# Fitting a nanobody to a putative pre-16S rRNA nuclease

How can a few short loops satisfy a surface that mixes greasy side chains, polar backbone and charges? Burying hydrophobic groups is favorable, but any polar group covered along the way needs a partner to replace its water. That is the problem posed by our target, a putative pre-16S rRNA nuclease from Bacteroidota, or possibly one domain of it.

Target sequence: MGRILAIDYGLKRCGIAVTDVLGMIPGGLCTVATYTLEKFLSDYIAKEPIDLILVGYPRQMNGQESESMAKIRPFVEKLKKKYPDIPVEYEDERFTSVLAQRSIIEAGIPKMKRRNKGLVDEVSAVIILQSYLERKDYRSSF

Starting nanobody: QVQLQESGGGLVQAGGSLRLSCAASGNIIGFYSMGWYRQAPGKEREFVAAILILGTTYYADSVKGRFTISRDNAKNTVYLQMNSLKPEDTAVYYCASRGSDYWGQGTQVTVSS

Every structure and outcome here is a computed prediction, with no laboratory measurement behind it. Numbering runs sequentially along each chain, without an antibody scheme. Mutations are always in the nanobody, and each mutant is compared with the parent sequence, the best design so far.

## The CDR loops

Problem: The starting nanobody has no reliable pose, so we cannot say what its residues touch. What happens with S33→L, Y58→M and G99→A, one in each CDR?

Solution: Predicted binding is reduced. The placement stays uncertain, leaving no contacts to explain why.

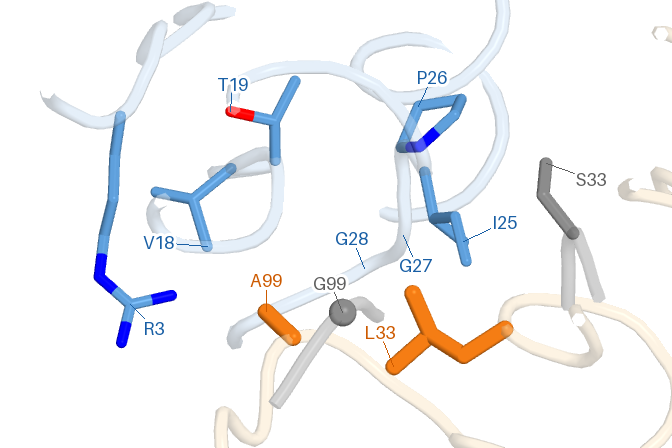
S33→L and G99→A near target V18 and I25–G28, with old side chains gray, new ones orange and target residues blue. Only one of the repeated predictions is pictured each time, with dashes for its possible hydrogen bonds; the text goes by what most predictions agree on, which may be fewer bonds.

Problem: What about S33→P alone, stiffening the CDR1 backbone?

Solution: This too reduces predicted binding, and no dependable pose emerges.

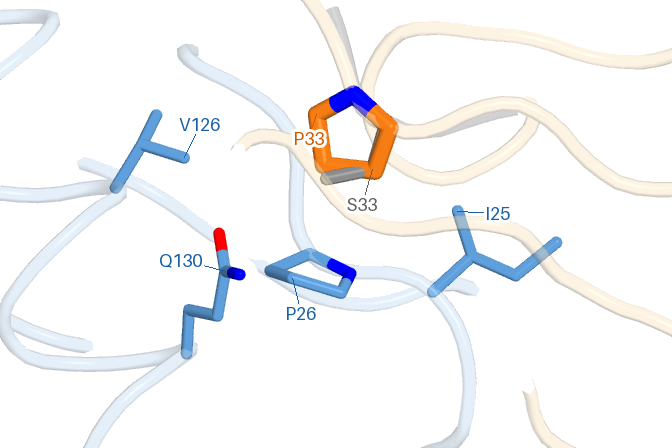
S33→P with target I25, P26, V126 and Q130.

Problem: D101→R reverses a charge in CDR3. How does the mutant fare?

Solution: Predicted binding is reduced. With neither version placed reliably, we cannot blame a particular charge pair.

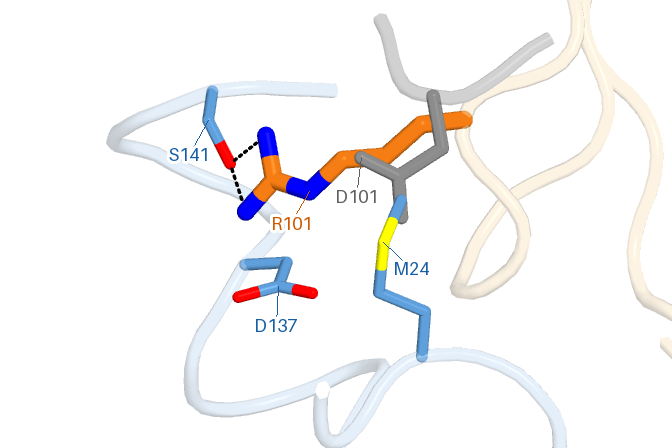
D101→R with target M24, D137 and S141, the old binder laid onto the new pose.

Problem: Y32→R trades a CDR1 aromatic ring for a flexible cation. What follows?

Solution: Again predicted binding is reduced, and the interface remains undefined.

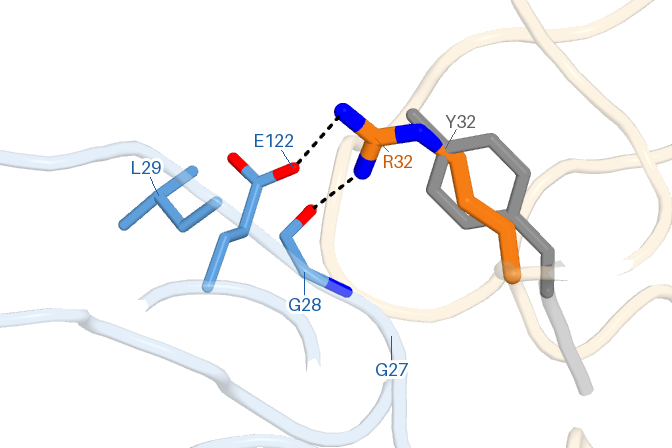
Y32→R with target G27–L29 and E122.

Problem: R98→G removes a CDR3 side chain altogether. What does that do?

Solution: Predicted binding is greatly improved, and this becomes the parent sequence. A credible pose appears, with G98 grazing target V18–D20 and I25–G27. Losing the bulky arginine probably lets the loop lie against these strands, where neighboring G99 makes a backbone hydrogen bond to target V18.

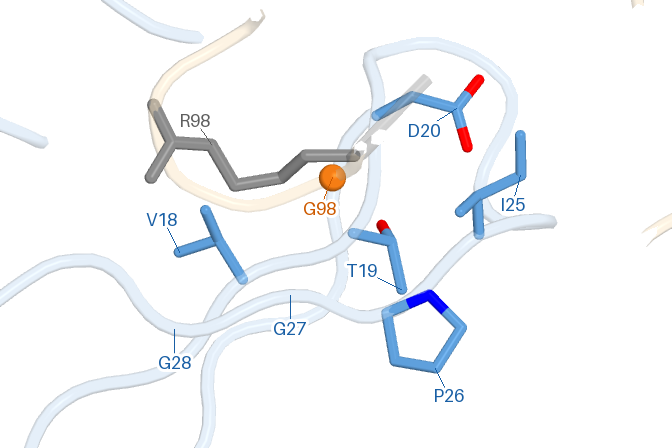
R98→G with target V18–D20 and I25–G28.

## The helical face and the strands beside it

Problem: G30 brushes target A107, I53 lies against target V126 and hydrogen-bonds through its backbone to Q130, and G99 bonds to target V18. What comes of G30→Q, I53→V and G99→L together?

Solution: Predicted binding is reduced. Q30 rests on target A107 and V53 keeps its predecessor's contacts, but L99 exchanges the V18 bond for packing on target G28 and L29. That exchange may be costly, although three simultaneous mutations leave the cause open.

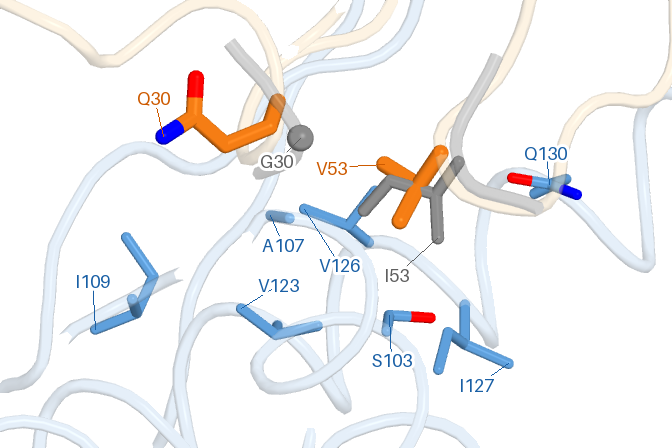
I53→V and G30→Q with target A107, V126, I127 and Q130.

Problem: F31 in CDR1 leans on target I109 and L119. How does F31→L compare?

Solution: Predicted binding is essentially unchanged, so the parent sequence stays. L31 meets target I104, A107 and I109, suggesting that this greasy patch does not require a ring.

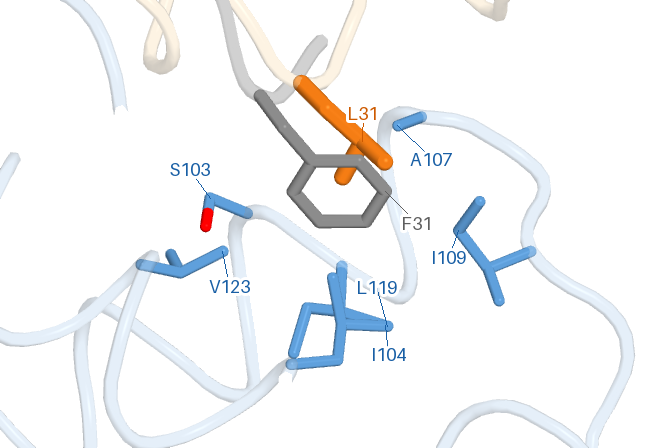
F31→L with target I104, A107, I109 and L119.

Problem: L52 in CDR2 sits against target P26 and Q130. What is the effect of L52→T?

Solution: Predicted binding is sharply reduced, and the pose is no longer reliable. Shorter, more polar threonine probably cannot supply the packing that spans the target's strand and helix.

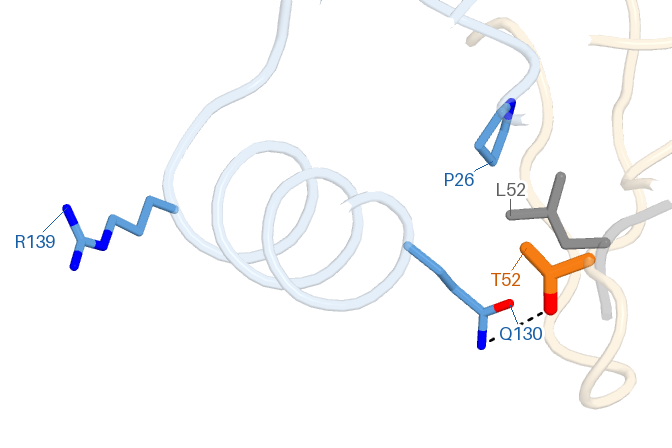
L52→T with target P26, Q130 and R139.

Problem: D101 forms a salt bridge with target R3. What happens with neutral D101→Q?

Solution: The mutation reduces predicted binding. Nanobody Q101 only skims target G28 and L29, and the pose shifts, gaining contacts with target I25 but losing hydrogen bonds to V18 and E134. The salt bridge plausibly helps hold CDR3 in register.

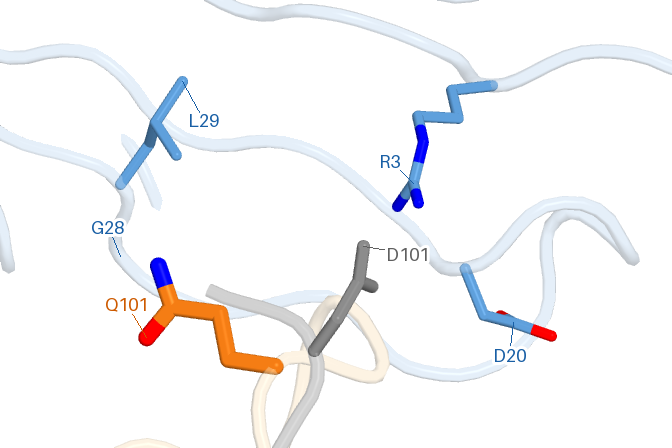
D101→Q with target R3, D20, G28 and L29.

Problem: S100 in CDR3 lightly contacts target G28 and L29. What does S100→R do?

Solution: Predicted binding is improved, and the mutation is carried forward. R100 hydrogen-bonds to the backbone of both residues, lies along L29 and forms a salt bridge with target E122. G98 also gains a backbone bond to target I25. Arginine's reach and multiple hydrogen-bond donors seem well matched to this spot.

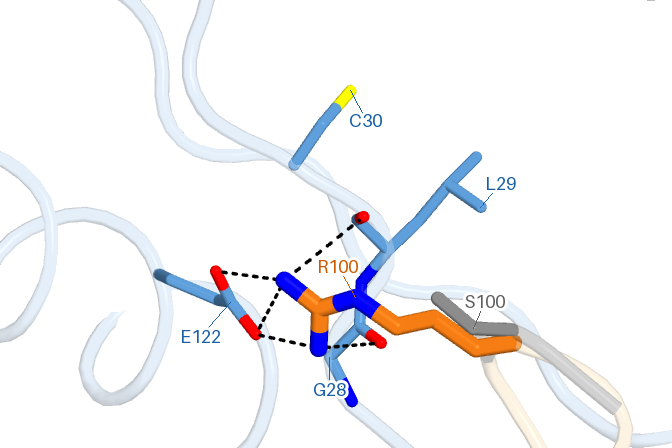
S100→R with target G28–C30 and E122.

## Around target I25 and P26

Problem: G35 grazes target I25, S97 grazes target I25 and P26, and L52 now contacts target P26, Q130 and E134. How do G35→A, L52→I and S97→N fare together?

Solution: Predicted binding is greatly reduced. A35 still just reaches target I25, I52 loses target E134, and N97 finds no stable partner. Framework Y37 also loses its packing on target D20 and L22. Altered shapes may unseat this region, but no single mutation can be blamed.

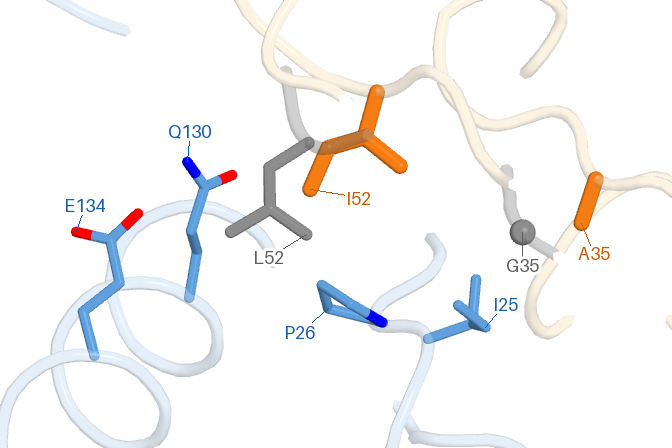
L52→I and G35→A with target I25, P26, Q130 and E134.

Problem: G98 bonds through its backbone to target I25. What does one methyl group, G98→A, change?

Solution: Predicted binding is strongly reduced. A98 presses on target T19, D20 and I25, while the backbone bonds to target I25 and V18 disappear. Even a methyl seems to obstruct the loop's close approach.

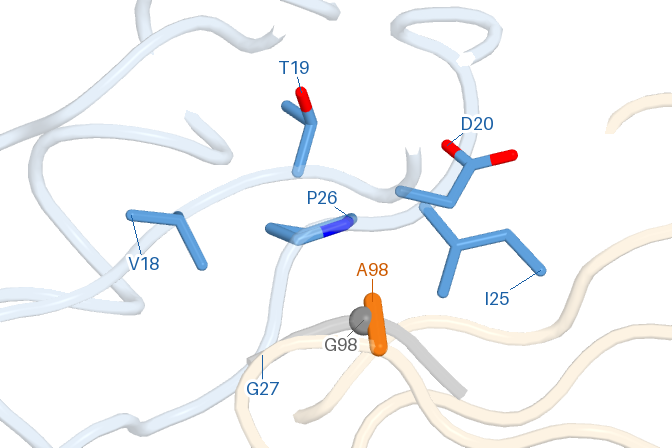
G98→A with target V18–D20 and I25–G27.

Problem: From the same backbone-bonded glycine, what about the longer, flexible G98→M?

Solution: Predicted binding is reduced, though less than with alanine. M98 packs against target I25 without the backbone bond, and the pose shifts, costing Y37 its packing on target M24 and I25. The penalty does not simply follow size, perhaps because the shift partly accommodates methionine.

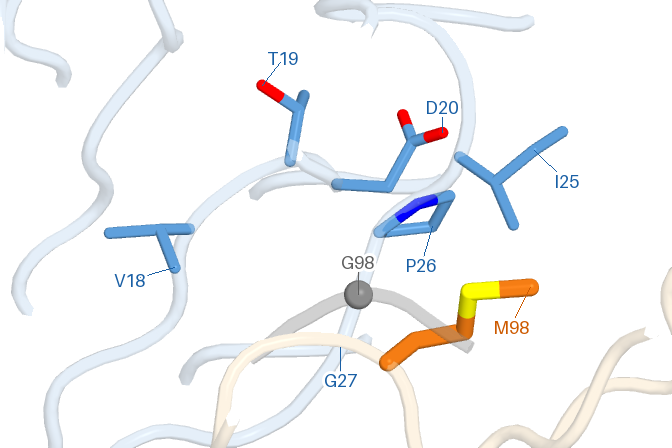
G98→M with target V18–D20 and I25–G27.

## The flanks of the interface

Problem: S33 rests on target P26, T56 hydrogen-bonds to target E134, and Y58 contacts target D137 and M24, bonding to the latter's backbone. What results from S33→P, T56→R and Y58→R?

Solution: Predicted binding is improved, making this mutant the parent sequence. P33 covers target P26 and V126, and R56 forms a salt bridge with target E134. R58 keeps the M24 bond, lies against target L133 and pairs with D137. Matching this acidic helix probably helps, though the three mutations cannot be separated. Proline alone reduced predicted binding earlier, but in a nanobody with no settled pose.

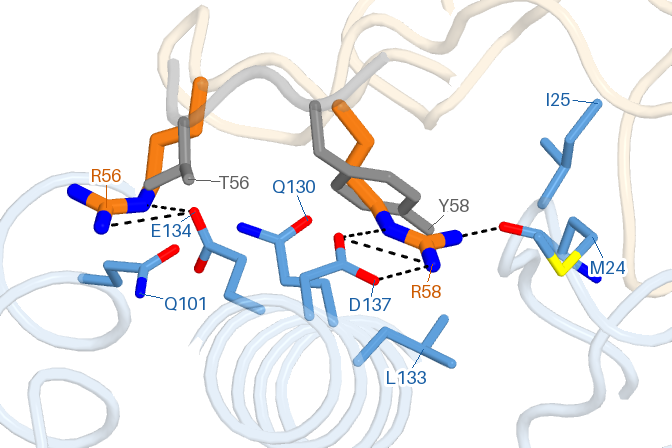
Y58→R and T56→R with target M24, L133, E134 and D137.

Problem: D101 still pairs with target R3. What happens when D101→E lengthens the acid?

Solution: Predicted binding is about the same, and aspartate stays. E101 keeps the salt bridge and adds a hydrogen bond to the backbone of target V21, but approaches negatively charged target D20. Gain and repulsion may cancel.

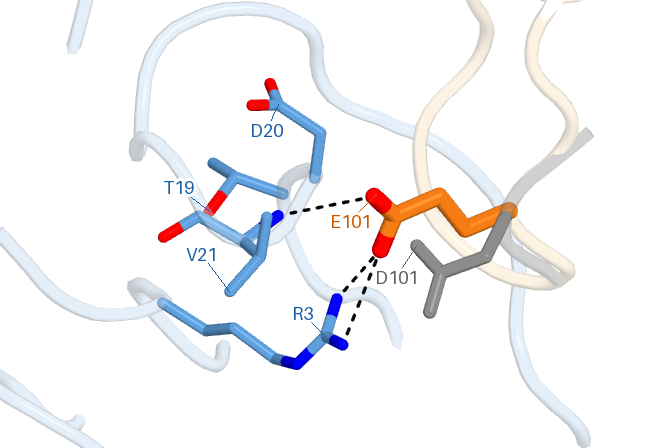
D101→E with target R3 and T19–V21.

Problem: L54 in CDR2 nestles against target Q101, I104 and I105. How does polar L54→N compare?

Solution: The mutant leaves predicted binding roughly unchanged and is not kept. N54 hydrogen-bonds to target S103, which may compensate for the lost packing.

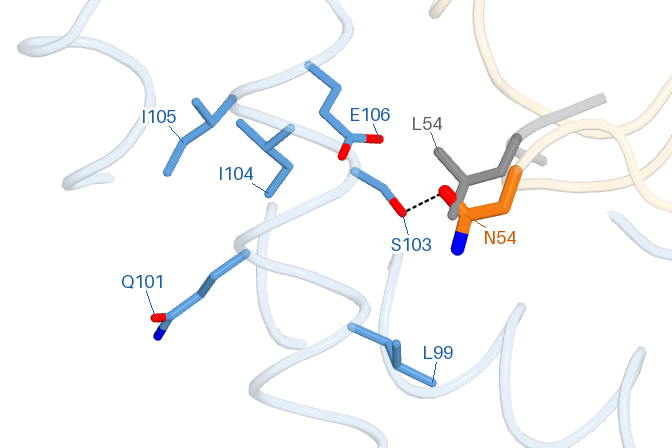
L54→N with target Q101 and S103–I105.

Problem: F31 now lies on target I105 and V123, G35 brushes target I25, and G98 skims target V18–D20 and I25–G27. What do F31→M, G35→S and G98→L do together?

Solution: Predicted binding is greatly reduced. M31 meets target I109 and L119, S35 has no lasting contact, and L98 presses on target D20 and I25. Y32 loses target V123 and V126, and Y37 its hydrogen bond to target D20. The single mutants at position 98 make leucine a likely contributor, though it is not tested alone.

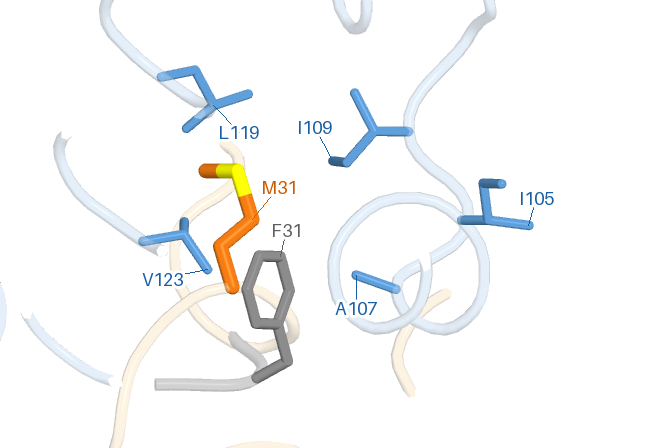
F31→M with target I105, I109, L119 and V123.

## The interface as a whole

The best design carries S33→P, T56→R, Y58→R, R98→G and S100→R. Its predicted binding is greatly improved over the start, with a confidently modelled interface.

Final nanobody: QVQLQESGGGLVQAGGSLRLSCAASGNIIGFYPMGWYRQAPGKEREFVAAILILGRTRYADSVKGRFTISRDNAKNTVYLQMNSLKPEDTAVYYCASGGRDYWGQGTQVTVSS

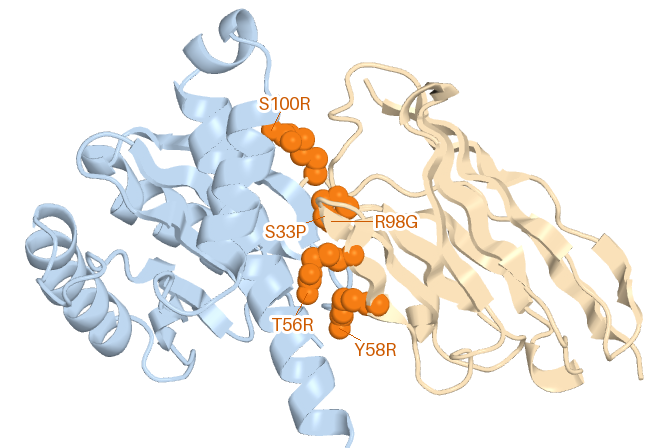
The final complex, with the target pale blue, the nanobody pale orange and side chains that differ from the start as orange spheres.

Above all, the predictions favor a CDR3 that lies close against the target's strands, with glycine at position 98 and the backbone of G99 bonded to target V18.

They also favor complementary charges: arginine at 100 for target E122 and the G28–L29 backbone, and an acid at 101 for target R3. Arginines at 56 and 58 suit target E134 and D137, though they are supported only as a group with P33.

The modelled packing relies on leucine at 52 against target P26 and Q130. Y32, P33 and I53 gather around target V126, while framework Y37, R45 and F47 cover the target's D20–I25 loop. Positions 31 and 54 appear more forgiving, accepting leucine and asparagine respectively.

What the predictions disfavor is any tested side chain at 98, a short polar residue at 52, and loss of the negative charge at 101.